Biochemist: This site on TRAF3-interacting protein 1 from Neoptera mixes lysines, arginines and acidic groups with exposed hydrocarbon. How does a 66-residue minibinder cover the greasy parts without stranding those charges?

The target: MTDEVRPEVIKKTQDLLGKYFKKPPLTEKLLRKPPFRFLHDIITAIIKETGFLKGLFTDEELNSDNIKDKEGKLAFLTKLIDVVKLISGANLTVRASKIVSGQEPTKTNELLQAIGKALDKK

The starting binder: QDFLSEDERRYLRNYYEDYFPEDENDEALIRRIRRRRRRILKRFVRAMYRQYGFPDEEEVDELLDQ

Co-folded model of the target and the binder:
Amino acid sequence: MTDEVRPEVIKKTQDLLGKYFKKPPLTEKLLRKPPFRFLHDIITAIIKETGFLKGLFTDEELNSDNIKDKEGKLAFLTKLIDVVKLISGANLTVRASKIVSGQEPTKTNELLQAIGKALDKK
Amino acid sequence: QDFLSEDERRYLRNYYEDYFPEDENDEALIRRIRRRRRRILKRFVRAMYRQYGFPDEEEVDELLDQ
């Protein structure tokens, strides 16, 4: 029903986050339906390049080879969402179960945008 | 010139992973996950308050105690 991500949403995500890291590339294809590994790479890059969120995840959680099952992905994403809500104050409606099922990519983009806005403030 | 980094090679292979359908037990699983890590997350958010000034430390306690 609302699986389509509007181009301006994708552009906003690219503009807010793309300045903080080179990899992974924030391609339109990946932002239109972000897989878990892509999101994990973004978070890892943000921690590495900026220090933001450093300490939130263990070294084991920061290695994507250690997160292959549904429960592990839900745990990672739920922790990320909960912290981003708190530090950004954004009224995010994204849910980890929707992310791992590839649904509601606009809400996943809004999560990424909230991270970018929080980075801009620090 | 245009060689793929190790991350880009992983990107091409690993982003091609299956999605997990939602099921009826997801919300209960998420609630259990939240309960287990609540103390650790509270500590981290307080540390972020000290370092970056957000969120308000009192607000953190209220939100994490829900």
């Amino acid at each position: 029903m609302t699986d389509e991500v509007r181009p301006e949403v994708i552009k906003k995500t690219q503009d807010l986050l793309g300045k903080y890291f080179k990899k992974p590339p924030l391609t339109e294809k990946l932002l239109r339906k972000p897989p878990f590994r892509f999101l994990h790479d973004i978070i890892t890059a943000i921690i590495k390049e900026t220090g933001f969120l450093k300490g939130l995840f263990t070294d084991e959680e920061l290695n994507s080879d250690n997160i292959k099952d549904k429960e592990g992905k839900l745990a990672f994403l739920t922790k990320l969402i909960d912290v981003v809500k708190l530090i950004s104050g954004a009224n995010l409606t994204v849910r980890a179960s929707k992310i791992v099922s590839g649904q509601e990519p606009t809400k996943t983009n809004e999560l990424l945008q909230a991270i970018g806005k929080a980075l801009d403030k620090k | 010139q245009d060689f793929l980094s190790e991350d880009e090679r992983r990107y091409l292979r690993n982003y091609y992973e299956d999605y997990f359908p939602e099921d009826e037990n997801d919300e209960a699983l998420i609630r259990r996950i939240r309960r287990r890590r609540r103390r650790i997350l509270k500590r981290f958010v307080r540390a972020m308050y000290r370092q970056y000034g957000f969120p308000d430390e009192e607000e953190v306690d209220e939100l994490l105690d829900q």

Structural biologist: The mutations give clues, though every structure and binding effect here is computed, not measured. Each round mutates the binder, beginning from the best design so far.

Biochemist: Take asparagine in place of Arg34, which pairs with target Asp82, and tyrosine in place of Phe44, which lies against target Leu53, Gly55, Leu56 and Val83. Does that strengthen binding?

Structural biologist: No, predicted binding weakens. The pose shifts, Tyr44 hydrogen-bonds to the target backbone, and Asn34 holds no steady contact. Losing the salt bridge may contribute.

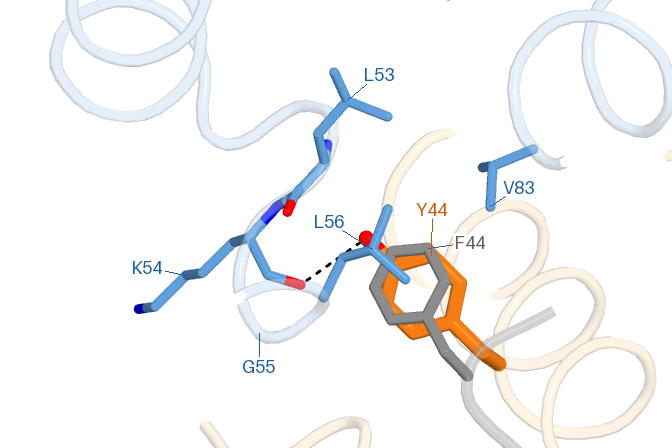
Tyrosine in place of Phe44 beside target Leu53 to Leu56 and Val83, with the old side chain gray, the new orange and the target blue. In every panel, a dashed line is a polar contact in that particular model; the description keeps to bonds found in a majority of the models.

Biochemist: Tyrosine in place of both Arg13, without steady contact, and Asn14, grazing target Arg37, plus serine in place of Pro21, whose backbone bonds to target Lys70. Briefly, the expected effect?

Structural biologist: Essentially none, so they are dropped. Ser21 keeps that bond, and Tyr14 spreads over target Leu30 and Phe38 and bonds to Asp41. Binder Tyr15 loses target Arg37, so gains and losses may cancel.

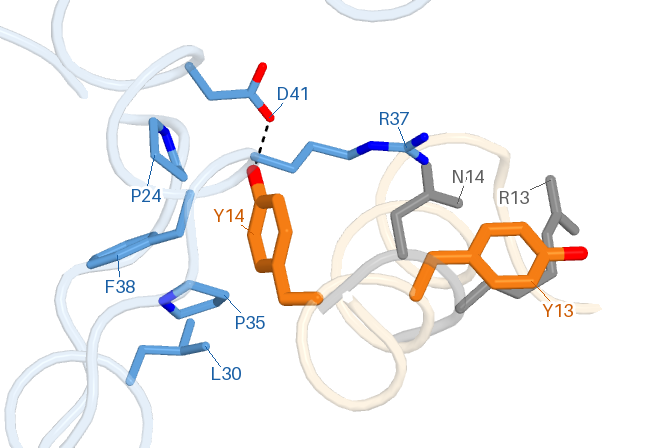
Tyrosine in place of Arg13 and Asn14, superimposed on the old binder, near target Leu30, Arg37, Phe38 and Asp41.

Biochemist: Next, glycine in place of Glu17, histidine in place of Phe20 and lysine in place of Arg34. The originals engage target Lys73, Val100 and Asp82 respectively. How does predicted affinity change?

Structural biologist: It falls. The pose changes and all three contacts vanish, including two salt bridges. Even lysine, with arginine's charge, fails to hold target Asp82 here.

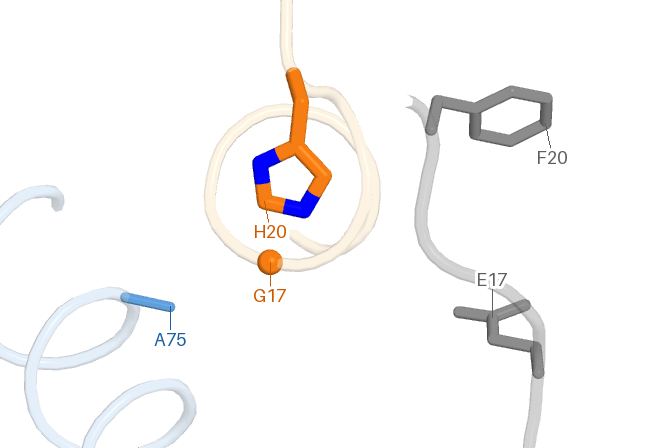
Histidine in place of Phe20 and glycine in place of Glu17, superimposed on the old binder, with target Ala75.

Biochemist: Lysine in place of Pro21, bonded to target Lys70; histidine in place of Glu27, brushing target Arg95; and leucine in place of Phe44, by target Leu56. Tighter or looser?

Structural biologist: Looser, by prediction. No reliable pose emerges, so contacts cannot explain it.

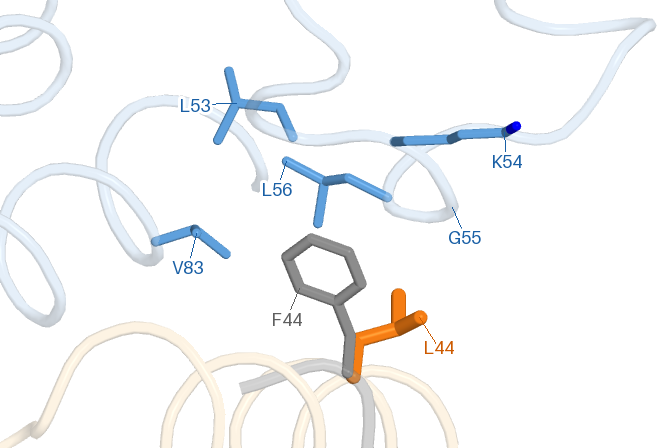
Leucine in place of Phe44, with target Leu53 to Leu56 and Val83.

Biochemist: Can serine in place of Asp26, paired with target Lys70, and isoleucine in place of Val45, touching target Leu86, out-bind the starting design?

Structural biologist: No, the variant is predicted to fall short. Ile45 adds target Val83, but Ser26 offers Lys70 only a neutral hydrogen bond, perhaps a poor substitute for opposite charge.

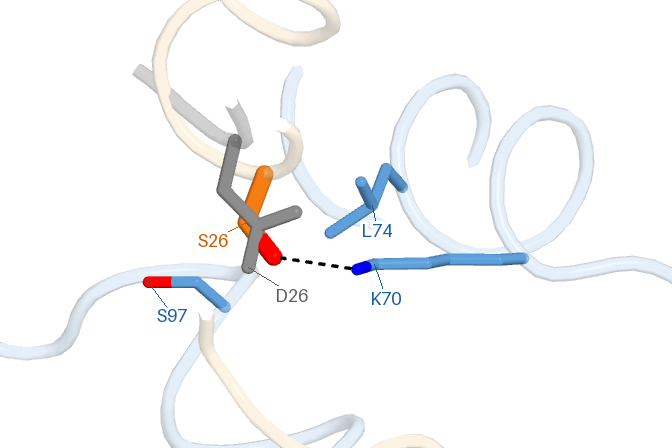
Serine in place of Asp26, near target Lys70, Leu74 and Ser97.

Biochemist: What follows from tyrosine in place of Arg13, which has no steady partner, and asparagine in place of Met48, which rests on target Phe52 and Ile87?

Structural biologist: Predicted binding becomes much stronger, making this the best design so far. Neither newcomer holds a steady contact. However, binder Tyr52 now meets target Phe52 and bonds to the Leu53 backbone, while binder Ile30 reaches target Leu74. Removing methionine may make room for Tyr52, though neither mutation is tested alone.

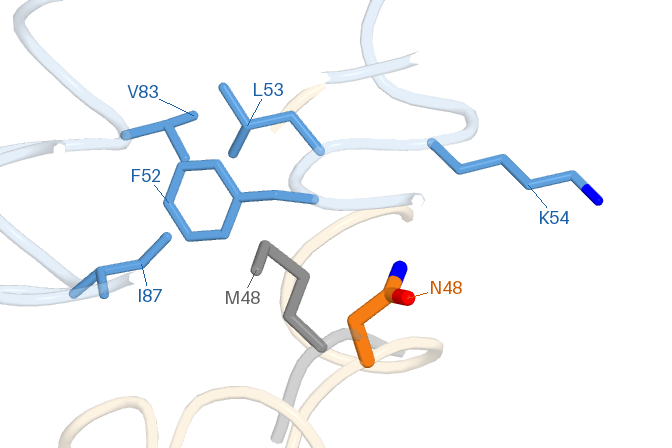
Asparagine in place of Met48, near target Phe52, Leu53 and Ile87.

Biochemist: Does binding improve with glycine in place of Ile30, on target Leu74, and tyrosine in place of Leu63, against target Asp82, Lys85 and Leu86?

Structural biologist: No, it is predicted to weaken sharply. Tyr63 keeps those neighbors and adds a hydrogen bond to Asp82, but Gly30 leaves Leu74. Glycine also tends to destabilize helices, making it the likelier cause.

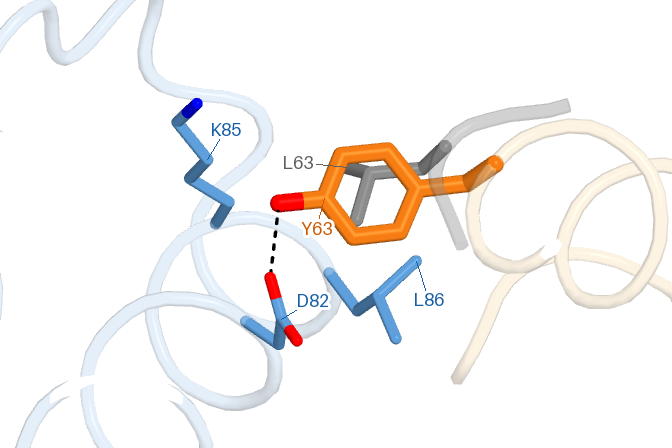
Tyrosine in place of Leu63, beside target Asp82, Lys85 and Leu86.

Biochemist: Now tyrosine in place of Phe20, against target Lys70 and Lys73, and asparagine in place of Tyr52, on target Phe52 and Ile87. The short answer?

Structural biologist: Expected to diminish binding greatly. Tyr20 retains both lysines and bonds to the target's Lys68 backbone, whereas Asn52 loses its partners. That suggests the hydrophobic patch needs the ring's cover.

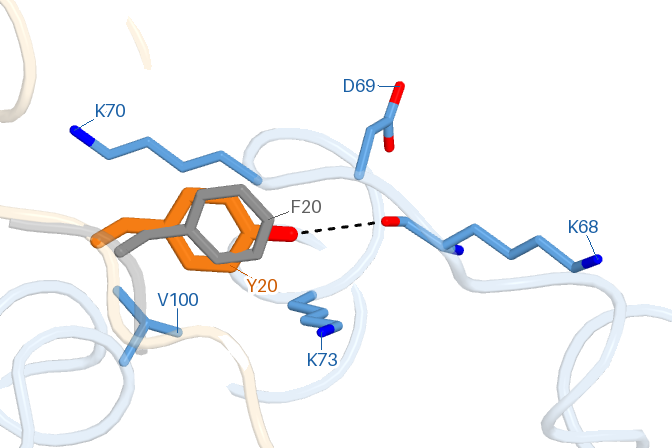
Tyrosine in place of Phe20, among target Lys68, Lys70, Lys73 and Val100.

Biochemist: Describe the change with lysine in place of Phe44, on target Leu53, Gly55 and Leu56, and asparagine in place of Gln51, which lacks steady contact.

Structural biologist: Predicted affinity falls steeply. Asn51 has no partner either, Lys44 only skims the patch, and binder Tyr52 loses its backbone bond. A charged tip probably suits this nonpolar surface badly.

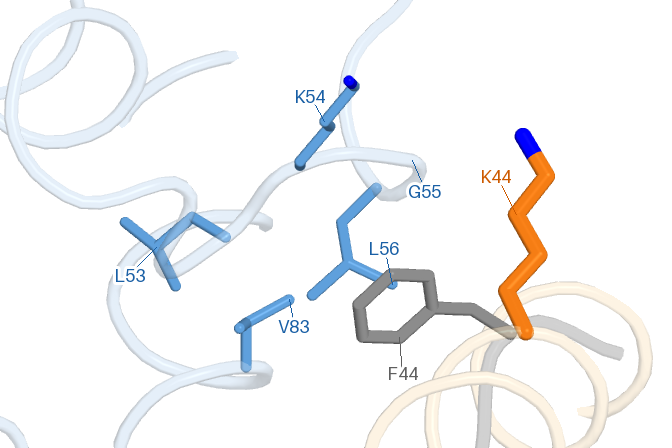
Lysine in place of Phe44, by target Leu53, Gly55 and Leu56.

Biochemist: Phenylalanine in place of Tyr19, which bonds to the target's Lys33 backbone; valine in place of Ile30, on target Leu74; and glutamine in place of Arg37, against target Lys79. Tighter or looser?

Structural biologist: Tighter in the prediction, and all three carry forward. Phe19 gives up the hydrogen bond but adds target Pro34, and Val30 keeps Leu74. Gln37 bonds to the target's Ala75 backbone and removes a positive charge beside Lys79, plausibly easing repulsion. The credit cannot be divided.

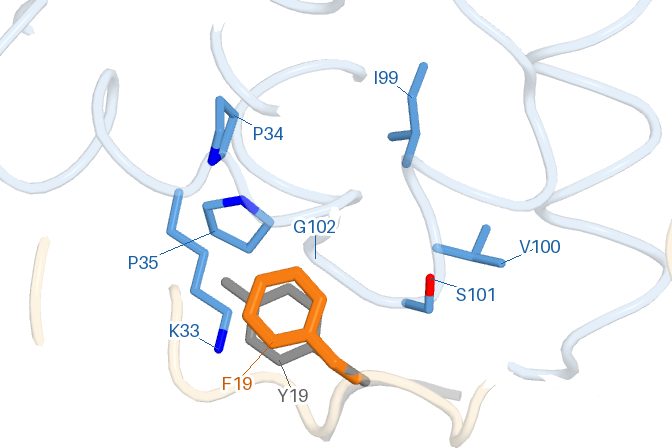
Phenylalanine in place of Tyr19, near target Lys33, Pro34, Pro35 and Gly102.

Biochemist: Take tryptophan in place of both Tyr11, by target Pro24 and Pro25, and Phe20, by target Lys70 and Val100, with tyrosine in place of Phe19, on target Pro34 and Pro35. Can that out-bind the best design so far?

Structural biologist: No, it roughly ties in the prediction and is set aside. Trp11 moves to target Asp41, Tyr19 regains its hydrogen bond, and Trp20 keeps the backbone pairing with Val100. These positions may tolerate various rings.

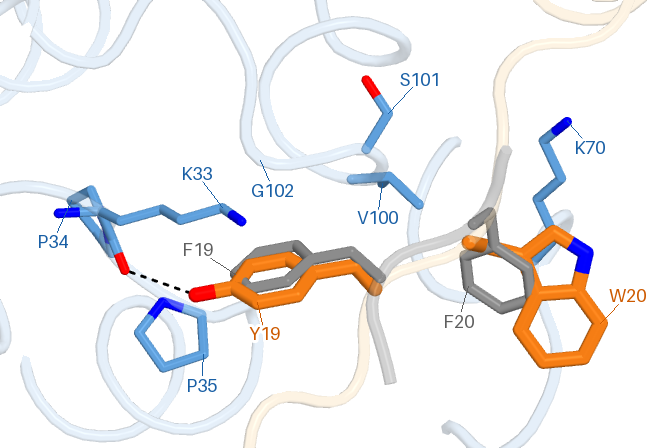
Tyrosine in place of Phe19 and tryptophan in place of Phe20, near target Lys33, Pro35, Lys70 and Val100.

Biochemist: What comes of methionine in place of Leu63, against target Asp82, Lys85 and Leu86, and tyrosine in place of Leu64, grazing that aspartate?

Structural biologist: Modelled binding becomes weaker. Met63 loses Lys85, and Tyr64 bonds to Asp82 while binder Arg34 stops packing against it. The two may compete for that residue.

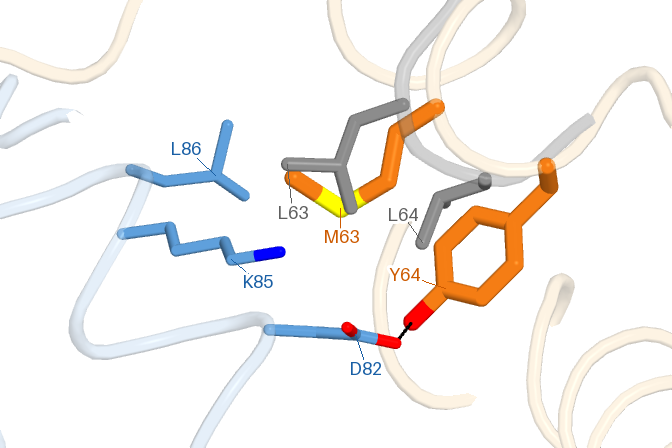
Methionine in place of Leu63 and tyrosine in place of Leu64, by target Asp82, Lys85 and Leu86.

Biochemist: Try leucine in place of Phe54, which covers target Val83, Leu86 and Ile87, with alanine in place of Pro21 and valine in place of Leu64, both only lightly engaged. Is binding stronger?

Structural biologist: No, predicted binding weakens. Ala21 gains a backbone bond to target Lys70, but binder Asp23 loses its salt bridge there. Val64 has no steady contact, and Leu54 misses Val83, perhaps being too small to span the patch.

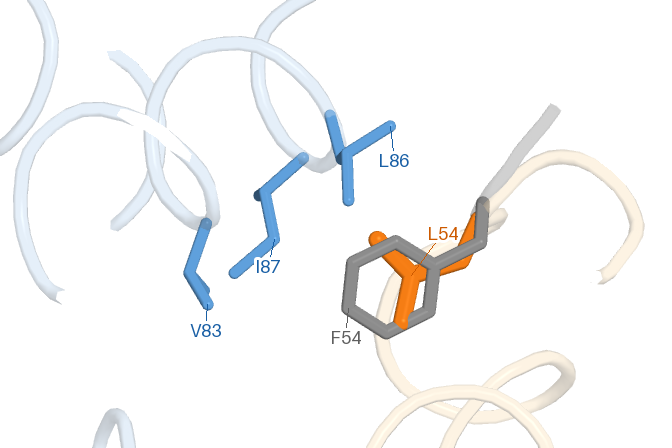
Leucine in place of Phe54, near target Val83, Leu86 and Ile87.

Biochemist: Arginine in place of Glu22 and tyrosine in place of Arg36, which form salt bridges with target Lys98 and Glu71 respectively. The expected effect?

Structural biologist: About none, and neither is kept. Both bridges go, although Arg22 hydrogen-bonds to target Gln103. Those pairs may be exposed enough for water to compensate.

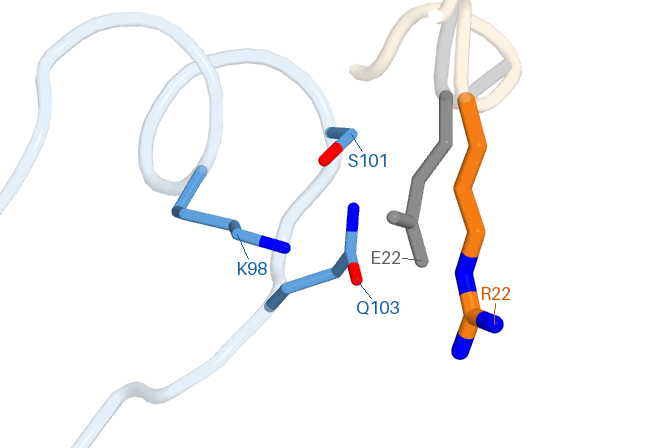
Arginine in place of Glu22, near target Lys98, Ser101 and Gln103.

Biochemist: How does affinity respond to tyrosine in place of Asn14, grazing target Arg37, and isoleucine in place of Leu41, on target Lys79 and Val83?

Structural biologist: Predicted affinity rises, and both stay. Tyr14 covers target Pro24, Leu30, Arg37 and Phe38 and bonds to Asp41, while Ile41 adds target Asp82. Tyrosine suits such a mixed surface, yet it brought no net gain in round two, so its companions probably matter.

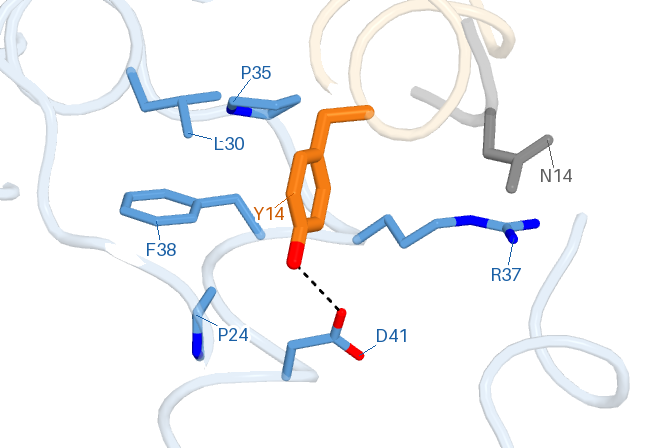
Tyrosine in place of Asn14, superimposed on the old binder, among target Pro24, Leu30, Arg37, Phe38 and Asp41.

Biochemist: Glutamine in place of Phe20, on target Lys70 and Val100, and tryptophan in place of Gln37, bonded to the target backbone at Ala75 and Lys79. Tighter or looser?

Structural biologist: Looser, as modelled. Gln20 bonds to target Lys73 and keeps the backbone pairing, but no longer packs against Val100. Trp37 retains just the Ala75 bond. Either loss could matter.

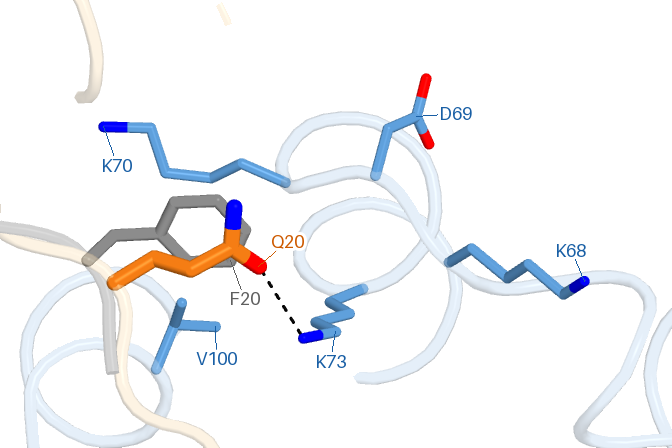
Glutamine in place of Phe20, near target Lys70, Lys73 and Val100.

Biochemist: Can arginine in place of Leu29, on target Glu71 and Leu74, and tryptophan in place of Gln51, brushing target Lys122, beat the best design so far?

Structural biologist: No, they are predicted to fall short. Trp51 settles against Lys122, but Arg29 loses Glu71 and approaches target Lys70, where like charges probably repel.

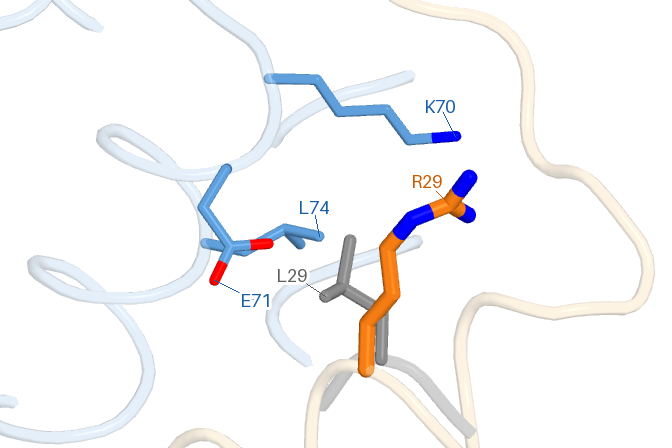
Arginine in place of Leu29, near target Lys70, Glu71 and Leu74.

Biochemist: Which design comes out best overall?

Structural biologist: The one from round fifteen, carrying Tyr13, Tyr14, Phe19, Val30, Gln37, Ile41 and Asn48. Its modelled interface is confident, and it is predicted to bind far better than the start.

Its sequence: QDFLSEDERRYLYYYYEDFFPEDENDEALVRRIRRRQRRIIKRFVRANYRQYGFPDEEEVDELLDQ

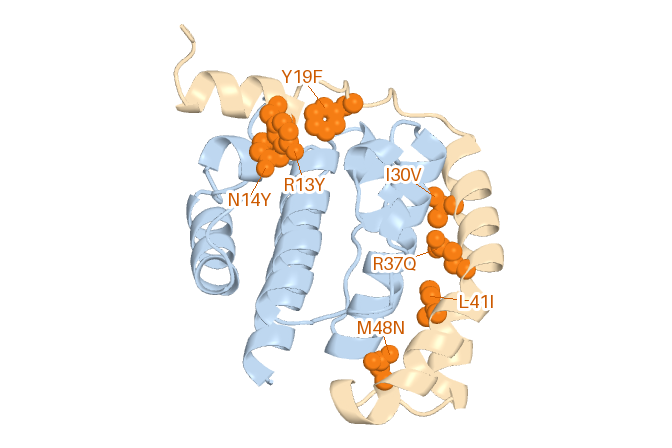
The final complex, with the target pale blue, the binder pale orange and side chains that differ from the start as orange spheres.

Biochemist: So what does this target want?

Structural biologist: The predictions favor binder rings at Phe44, Tyr52 and Phe54 over the target's hydrophobic patch, from Phe52 and Leu53 across to Val83 and Ile87. They favor binder Tyr14 reaching target Phe38 and Asp41, and aromatics at binder positions 19 and 20, by target Pro35 and Val100. Aliphatic binder residues suit 29 and 30 on target Leu74, 41 on Val83, and 63 on Leu86.

Among polar contacts, they favor binder Asp23 and Asp26 facing target Lys70, binder Arg34 facing target Asp82, and neutral glutamine at binder 37. They disfavor glycine in the second helix, small or charged replacements for the rings, and positive charge beside target Lys70. Since mutations always come in groups here, each single-position preference remains an inference.